Researcher: The target is the small ribosomal subunit protein bS6 from Eubacteriales. Its site is a face of beta strands, flanked by a loop and the C-terminal tail.

Target sequence: MANQYQLITVLNPANGEEAVNSLIESIKSKIESGATIDALDNLGTKHLAYEINDQREGLYLKVVYTADSEFPKEIERVLNITDGVLRYLTVRVSE

Starting minibinder: SNKKKLKILYKNLKKYFKKAKGKATKEERERFKKLMKKIKKMIKDDDEDDKEVKKKIEEFMDEIAFLILEILVRPYLQ

This is the structural model for those sequences.
Amino acid sequence: MANQYQLITVLNPANGEEAVNSLIESIKSKIESGATIDALDNLGTKHLAYEINDQREGLYLKVVYTADSEFPKEIERVLNITDGVLRYLTVRVSE
Amino acid sequence: SNKKKLKILYKNLKKYFKKAKGKATKEERERFKKLMKKIKKMIKDDDEDDKEVKKKIEEFMDEIAFLILEILVRPYLQ
Repeated sequence: MANQYQLITVLNPANGEEAVNSLIESIKSKIESGATIDALDNLGTKHLAYEINDQREGLYLKVVYTADSEFPKEIERVLNITDGVLRYLTVRVSE
Repeated sequence: SNKKKLKILYKNLKKYFKKAKGKATKEERERFKKLMKKIKKMIKDDDEDDKEVKKKIEEFMDEIAFLILEILVRPYLQ
């Protein structure tokens, strides 16, 4: 049964705009491999309350996607090993 | 419906904040309460499906998600 999820990721902007955009496209492609993207929003760079990997800024990317219930674990596993992804939070938004 | 999805998101964000509550400062807990109260009122009021109101609700929910995310990751840097 397919559910809708909201994923917010904090991406490392330090390698520049081109590198961050490539990272965004990579994340988009990985999600599309097992989910339907319902919305993808670049929420911009925000100052972090504390440093993550020597960074005080993070780019927040919001992805709303529809997938089977096993997929969020799979995509989170991928995010854990993806360079430039500092943190993430997935919240289910459907029944 | 979008309103139903907003209610579900509200409930799930509340659950995530309860897990993070012990790590939150007093100011962060008060900010969470204020934001959630605003959203709850806007979701429960009569016809709150106007596009501008929906956009404002979504912005407040994103703010809550950012707050939760910052709280949950903070201990890993110490």

How do they meet?

Modeller: All structures and binding outcomes here are computed, not measured. The binder's third helix lays Phe66 and Leu69 on a hydrophobic patch around target Ile8, Tyr60 and Leu89. Its first helix follows target Val91 through Glu95.

Researcher: In what direction, if any, does the binder substitution p.Val73Trp move binding?

Modeller: Sharply upward, in the prediction. Binder Val73 touches only target Arg87, whereas tryptophan also reaches Tyr88 and hydrogen-bonds to its backbone. The indole's size and NH donor probably both help. This variant becomes the incumbent, the design that further substitutions build on.

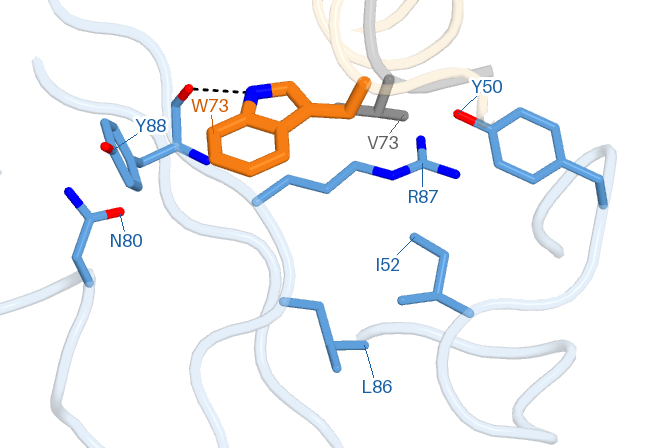
The p.Val73Trp site, with the old side chain gray, the new one orange and target residues, including Arg87 and Tyr88, blue. Here and below, any dashes link polar atoms that lie close in one sampled model; only those that persist from model to model count as bonds in the text.

Researcher: Is p.Leu9Val/p.Ala65Val/p.Glu70Arg a favourable change?

Modeller: No, it is predicted to be strongly unfavourable. Binder Val65 gains packing, but the shorter Val9 loses target Val91. Arg70 gives up glutamate's salt bridge to target Arg87 and hydrogen bond to the Ala49 backbone. Any of these losses could contribute.

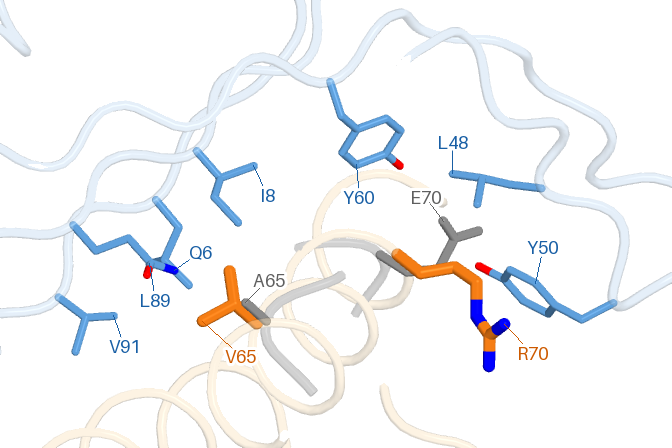
Substitutions p.Glu70Arg/p.Ala65Val near target Ile8, Leu48, Tyr50 and Leu89.

Researcher: Would p.Lys4Ala/p.Asp62Glu/p.Leu72Asn bind less well than the incumbent?

Modeller: Yes, much less well, as modelled. Binder position 4 still grazes target Glu95, and Glu62 keeps the salt bridge to target Lys62. However, polar Asn72 loses a light contact with target Leu89, and binder Trp73 lets go of target Tyr88, suggesting a disturbed helix end.

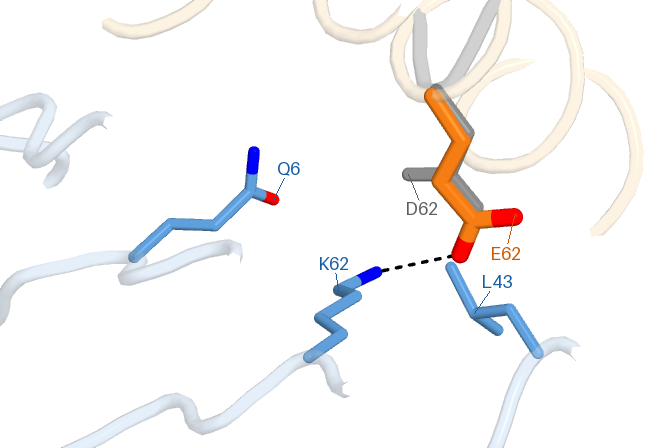
Substitution p.Asp62Glu beside target Leu43 and Lys62.

Researcher: What is the impact of p.Tyr16Leu/p.Asp45Asn/p.Ile68Val on binding strength?

Modeller: Predicted strength increases, and all three are carried forward. The contacts don't readily explain it. Binder Leu16 loses tyrosine's packing and its hydrogen bond to the target Thr90 backbone, Asn45 has no steady contact, and Val68 still meets target Leu89. A new salt bridge from binder Glu58 to target Lys62 may help, though Glu58 also nears the like-charged target Asp41.

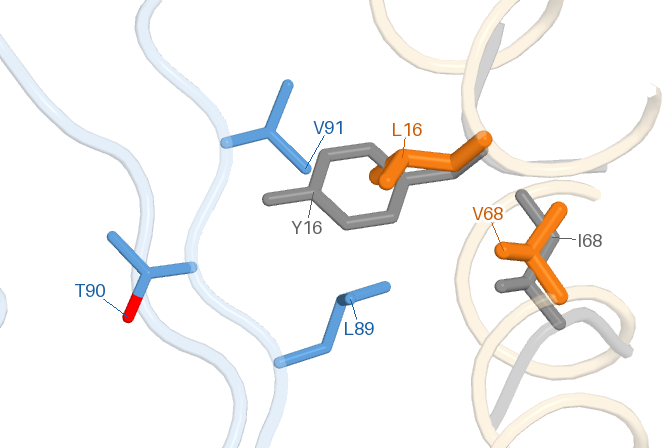
Substitutions p.Tyr16Leu/p.Ile68Val beside target Leu89, Thr90 and Val91.

Researcher: True or false: p.Lys5Arg/p.Phe66Thr/p.Glu70Thr makes a weaker binder.

Modeller: True, far weaker by prediction, with no reliable placement on the target. In the incumbent, Lys5 hydrogen-bonds to target Gln4, Phe66 covers the hydrophobic patch and Glu70 holds the target's Ala49–Tyr50 loop. Threonines might cover less surface and destabilise the helix.

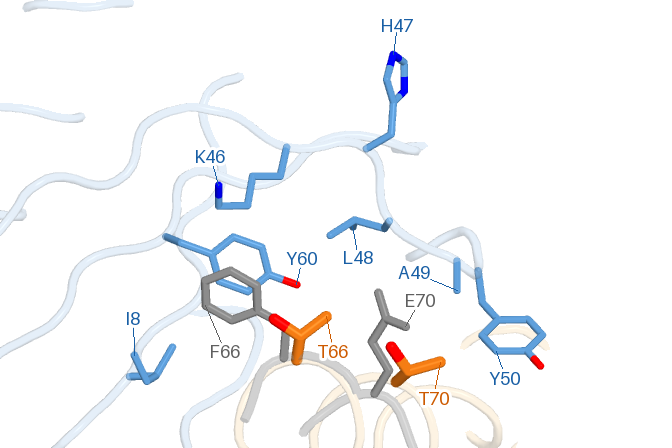
Substitutions p.Glu70Thr/p.Phe66Thr near target Lys46, Ala49, Tyr50 and Tyr60.

Researcher: Would p.Leu9Glu/p.Glu70Pro/p.Leu72Arg tighten or loosen the grip?

Modeller: It is expected to loosen it greatly, and the new contacts are uncertain. Charges replace binder leucines facing hydrophobic target Val91, Val93 and Leu89, while proline may distort the third helix.

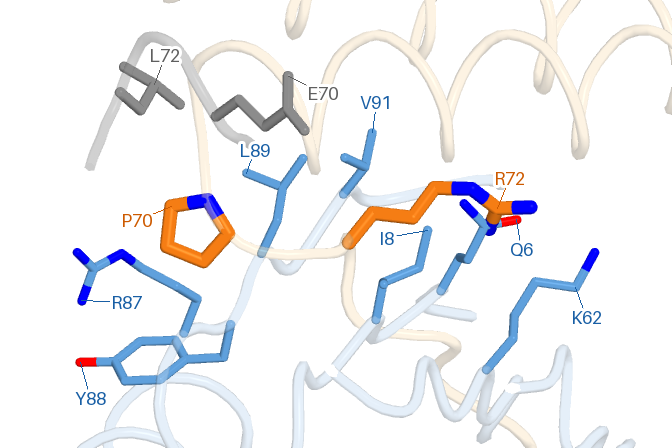
Substitutions p.Glu70Pro/p.Leu72Arg, laid onto the incumbent's pose, with target Arg87, Tyr88 and Leu89.

Researcher: Which way, if any, does p.Asp62Phe move binding?

Modeller: Steeply downward in the prediction, leaving no dependable pose. Binder Asp62 pairs with target Lys62. Phenylalanine cannot form that salt bridge, and its bulk may also fit poorly.

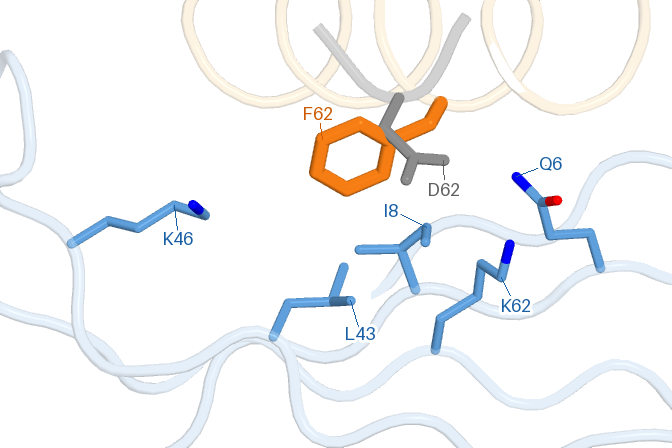
Substitution p.Asp62Phe near target Leu43, Lys46 and Lys62.

Researcher: Does p.Phe66Val favour binding?

Modeller: It is predicted to be neutral, so the incumbent keeps Phe66. Valine retains target Lys46 and Tyr60 but loses Ile8 and Leu43. New contacts may compensate: binder Asp62 meets target Leu43, and binder Glu70 hydrogen-bonds to target Tyr60.

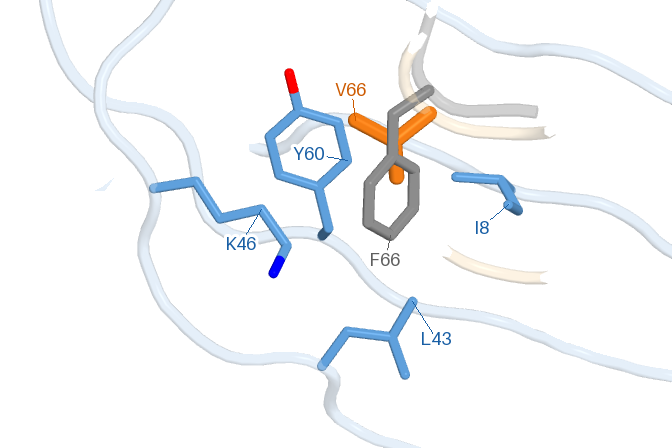
Substitution p.Phe66Val among target Ile8, Leu43, Lys46 and Tyr60.

Researcher: Would p.Asn12Lys/p.Asp62Phe/p.Ala65Phe bind less well than the incumbent?

Modeller: Yes, predicted binding is far poorer, and the arrangement is unresolved. In the incumbent, Asn12 hydrogen-bonds to the target Arg92 backbone and Ala65 skims the strands. Since p.Asp62Phe is damaging alone, this says little about its two companions.

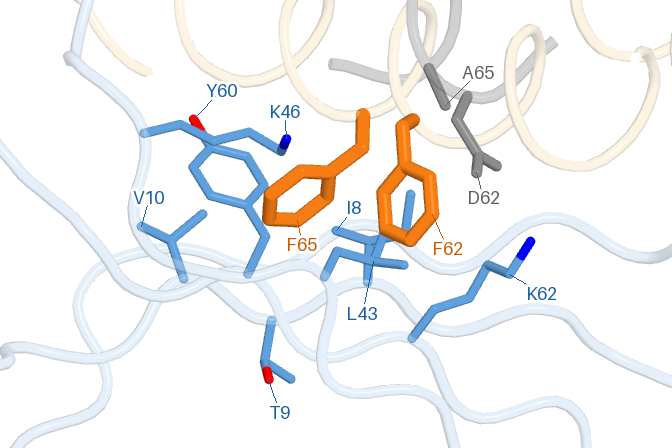
Substitutions p.Asp62Phe/p.Ala65Phe, laid onto the incumbent's pose, near target Ile8, Tyr60 and Lys62.

Researcher: How does p.Ile8Val/p.Asp62Glu/p.Leu69Met affect binding strength?

Modeller: Computed strength is essentially unaffected, and the incumbent stays. These conservative changes largely preserve contacts. Binder Val8 still lies against the target's tail, Glu62 pairs with target Lys62, and Met69 keeps leucine's partners while adding target Tyr60. Binder Glu58 loses its salt bridge.

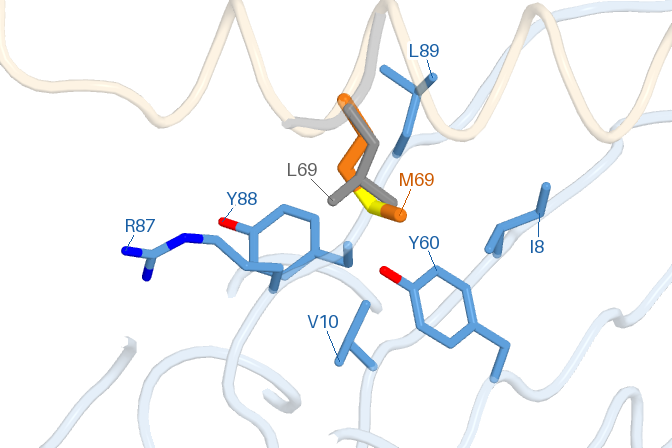
Substitution p.Leu69Met among target Ile8, Val10, Tyr60 and Leu89.

Researcher: True or false: p.Arg29Lys/p.Glu58Asp/p.Trp73Gly weakens binding.

Modeller: True, severely, according to the prediction, which yields no trustworthy pose. Binder Arg29 has no steady target contact, and Asp58 shortens a partner of target Lys62. The likeliest cause is Gly73, which removes the indole lying against target Arg87 and Tyr88.

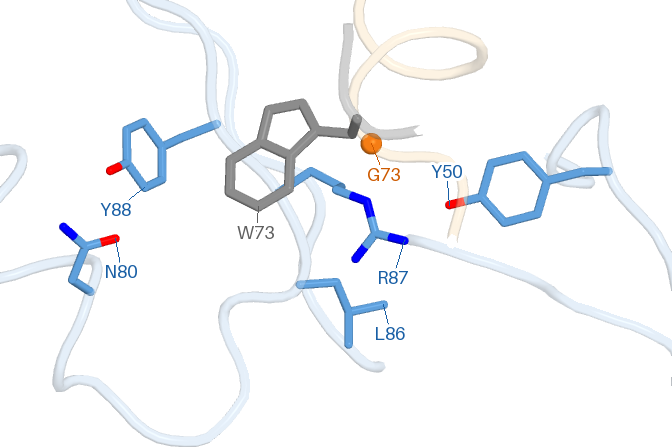
Substitution p.Trp73Gly near target Tyr50, Arg87 and Tyr88.

Researcher: Does p.Ile8Leu/p.Leu13Phe/p.Leu69His tighten or loosen the hold?

Modeller: The modelled hold loosens greatly, with no clear docking. The incumbent's Ile8 rests on the target's tail, its Leu13 on target Val91, and its Leu69 among target Ile8, Val10 and Leu89. Polar histidine plausibly suits that patch poorly, though its effect isn't isolated.

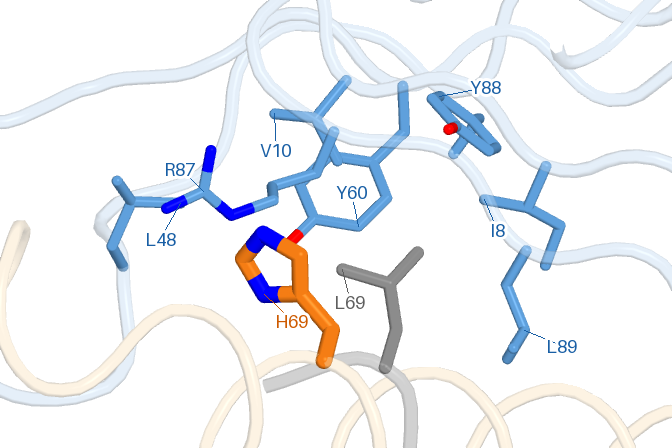
Substitution p.Leu69His among target Ile8, Val10 and Leu89.

Researcher: In what direction does p.Ile8Leu/p.Ala65Leu/p.Arg74Tyr take binding?

Modeller: Far downward, as computed. It reshapes the binder's contact with the tail, enlarges a residue facing the strands and replaces an arginine whose backbone bonds to target Tyr50. Without a reliable pose, the cause stays open.

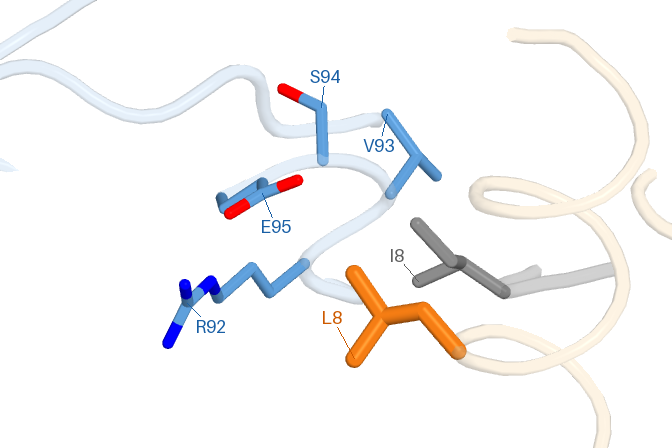
Substitution p.Ile8Leu beside target Val93, Ser94 and Glu95.

Researcher: Is p.Leu69Met/p.Glu70Tyr/p.Trp73Phe favourable?

Modeller: No, the prediction is strongly unfavourable and the placement uncertain. Binder Met69 is tolerated in an earlier variant, so suspicion falls on the others. Tyr70 puts bulk beside the target loop, and Phe73 lacks the ring NH to bond with the target Tyr88 backbone.

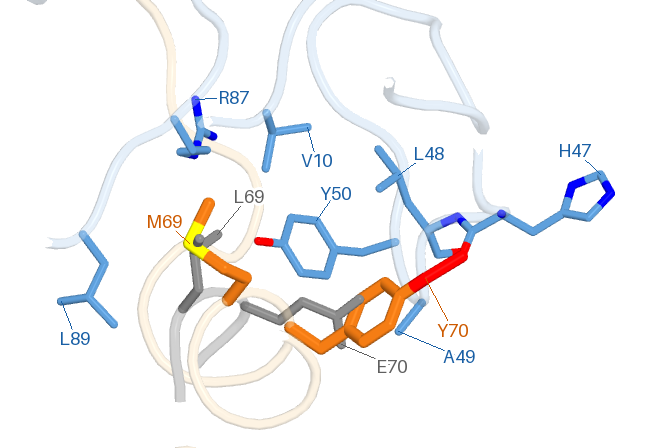
Substitutions p.Leu69Met/p.Glu70Tyr near target Val10, Ala49, Tyr50 and Arg87.

Researcher: Would p.Val68Ile/p.Glu70Leu/p.Arg74Tyr bind less well than the incumbent?

Modeller: Yes, far less well by prediction, with no settled pose. Binder Ile68 merely restores the starting residue against target Leu89. Replacing binder Glu70 and Arg74, both hydrogen-bonded to the target's Ala49–Tyr50 loop, seems the likelier problem.

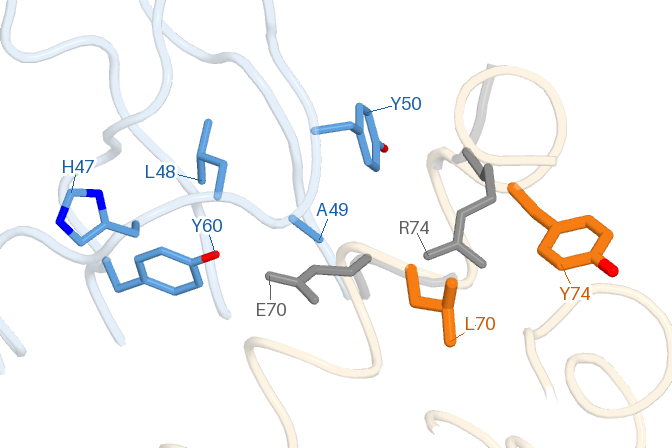
Substitutions p.Glu70Leu/p.Arg74Tyr, laid onto the incumbent's pose, near target Ala49 and Tyr50.

Researcher: What does p.Asn12Arg/p.Ala65Phe/p.Leu69Met do to binding strength?

Modeller: Predicted strength increases, making this the incumbent. Where binder Ala65 only skims the surface, Phe65 packs against target Gln6, Ile8, Leu89 and Val91, apparently filling spare room. Binder Arg12 keeps the hydrogen bond to the target Arg92 backbone and adds one to Ser94's, despite Arg92's like charge. Met69 adds target Tyr60, and binder Leu72 takes over from Val68 against target Leu89. No single substitution can take the credit.

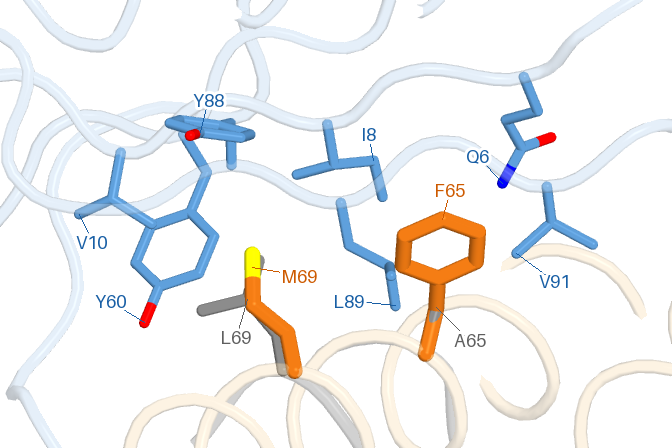
Substitutions p.Leu69Met/p.Ala65Phe against target Gln6, Ile8, Tyr60, Leu89 and Val91.

Researcher: True or false: p.Gly22Asp makes a weaker binder.

Modeller: False; predicted binding barely shifts, and the incumbent stays. Neither glycine nor aspartate makes lasting target contact at this binder position.

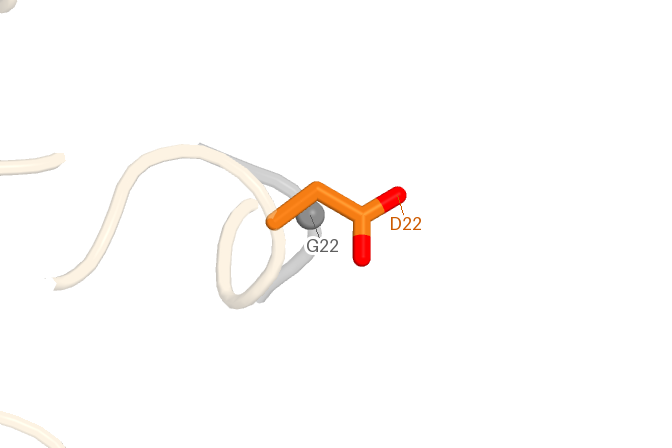
Substitution p.Gly22Asp, with no target residue close enough to draw.

Researcher: Which design is best overall?

Modeller: The one carrying p.Asn12Arg/p.Tyr16Leu/p.Asp45Asn/p.Ala65Phe/p.Ile68Val/p.Leu69Met/p.Val73Trp. It is predicted to bind far better than the start, with a confidently modelled interface.

Final sequence: SNKKKLKILYKRLKKLFKKAKGKATKEERERFKKLMKKIKKMIKNDDEDDKEVKKKIEEFMDEIFFLVMEILWRPYLQ

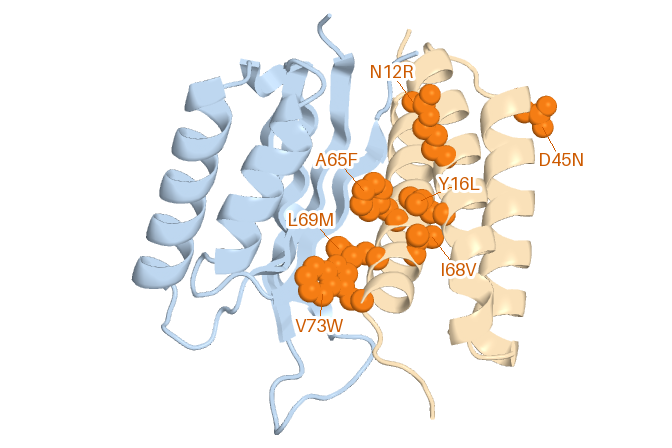
The final complex, with the target pale blue, the binder pale orange and side chains that differ from the start as orange spheres.

Researcher: What does this target want from a binder?

Modeller: The predictions favour hydrophobic coverage of its strands by binder positions 65, 66 and 69: phenylalanine at 65, phenylalanine or valine at 66, and methionine or leucine at 69. Tryptophan at 73, reaching target Arg87 and Tyr88, is the only gain traced to a single substitution. Binder Ile8 and Leu9 provide aliphatic packing along the target's tail, while Arg12 hydrogen-bonds to the nearby backbone.

At the edges, the predictions favour an acidic binder residue 62 opposite target Lys62, and Glu70 and Arg74 beside the target loop. They argue against phenylalanine at 62. Replacing Glu70, Trp73 or Arg74, or putting polar residues at binder positions 9, 69 or 72, also looks risky, although that evidence comes only from combined substitutions.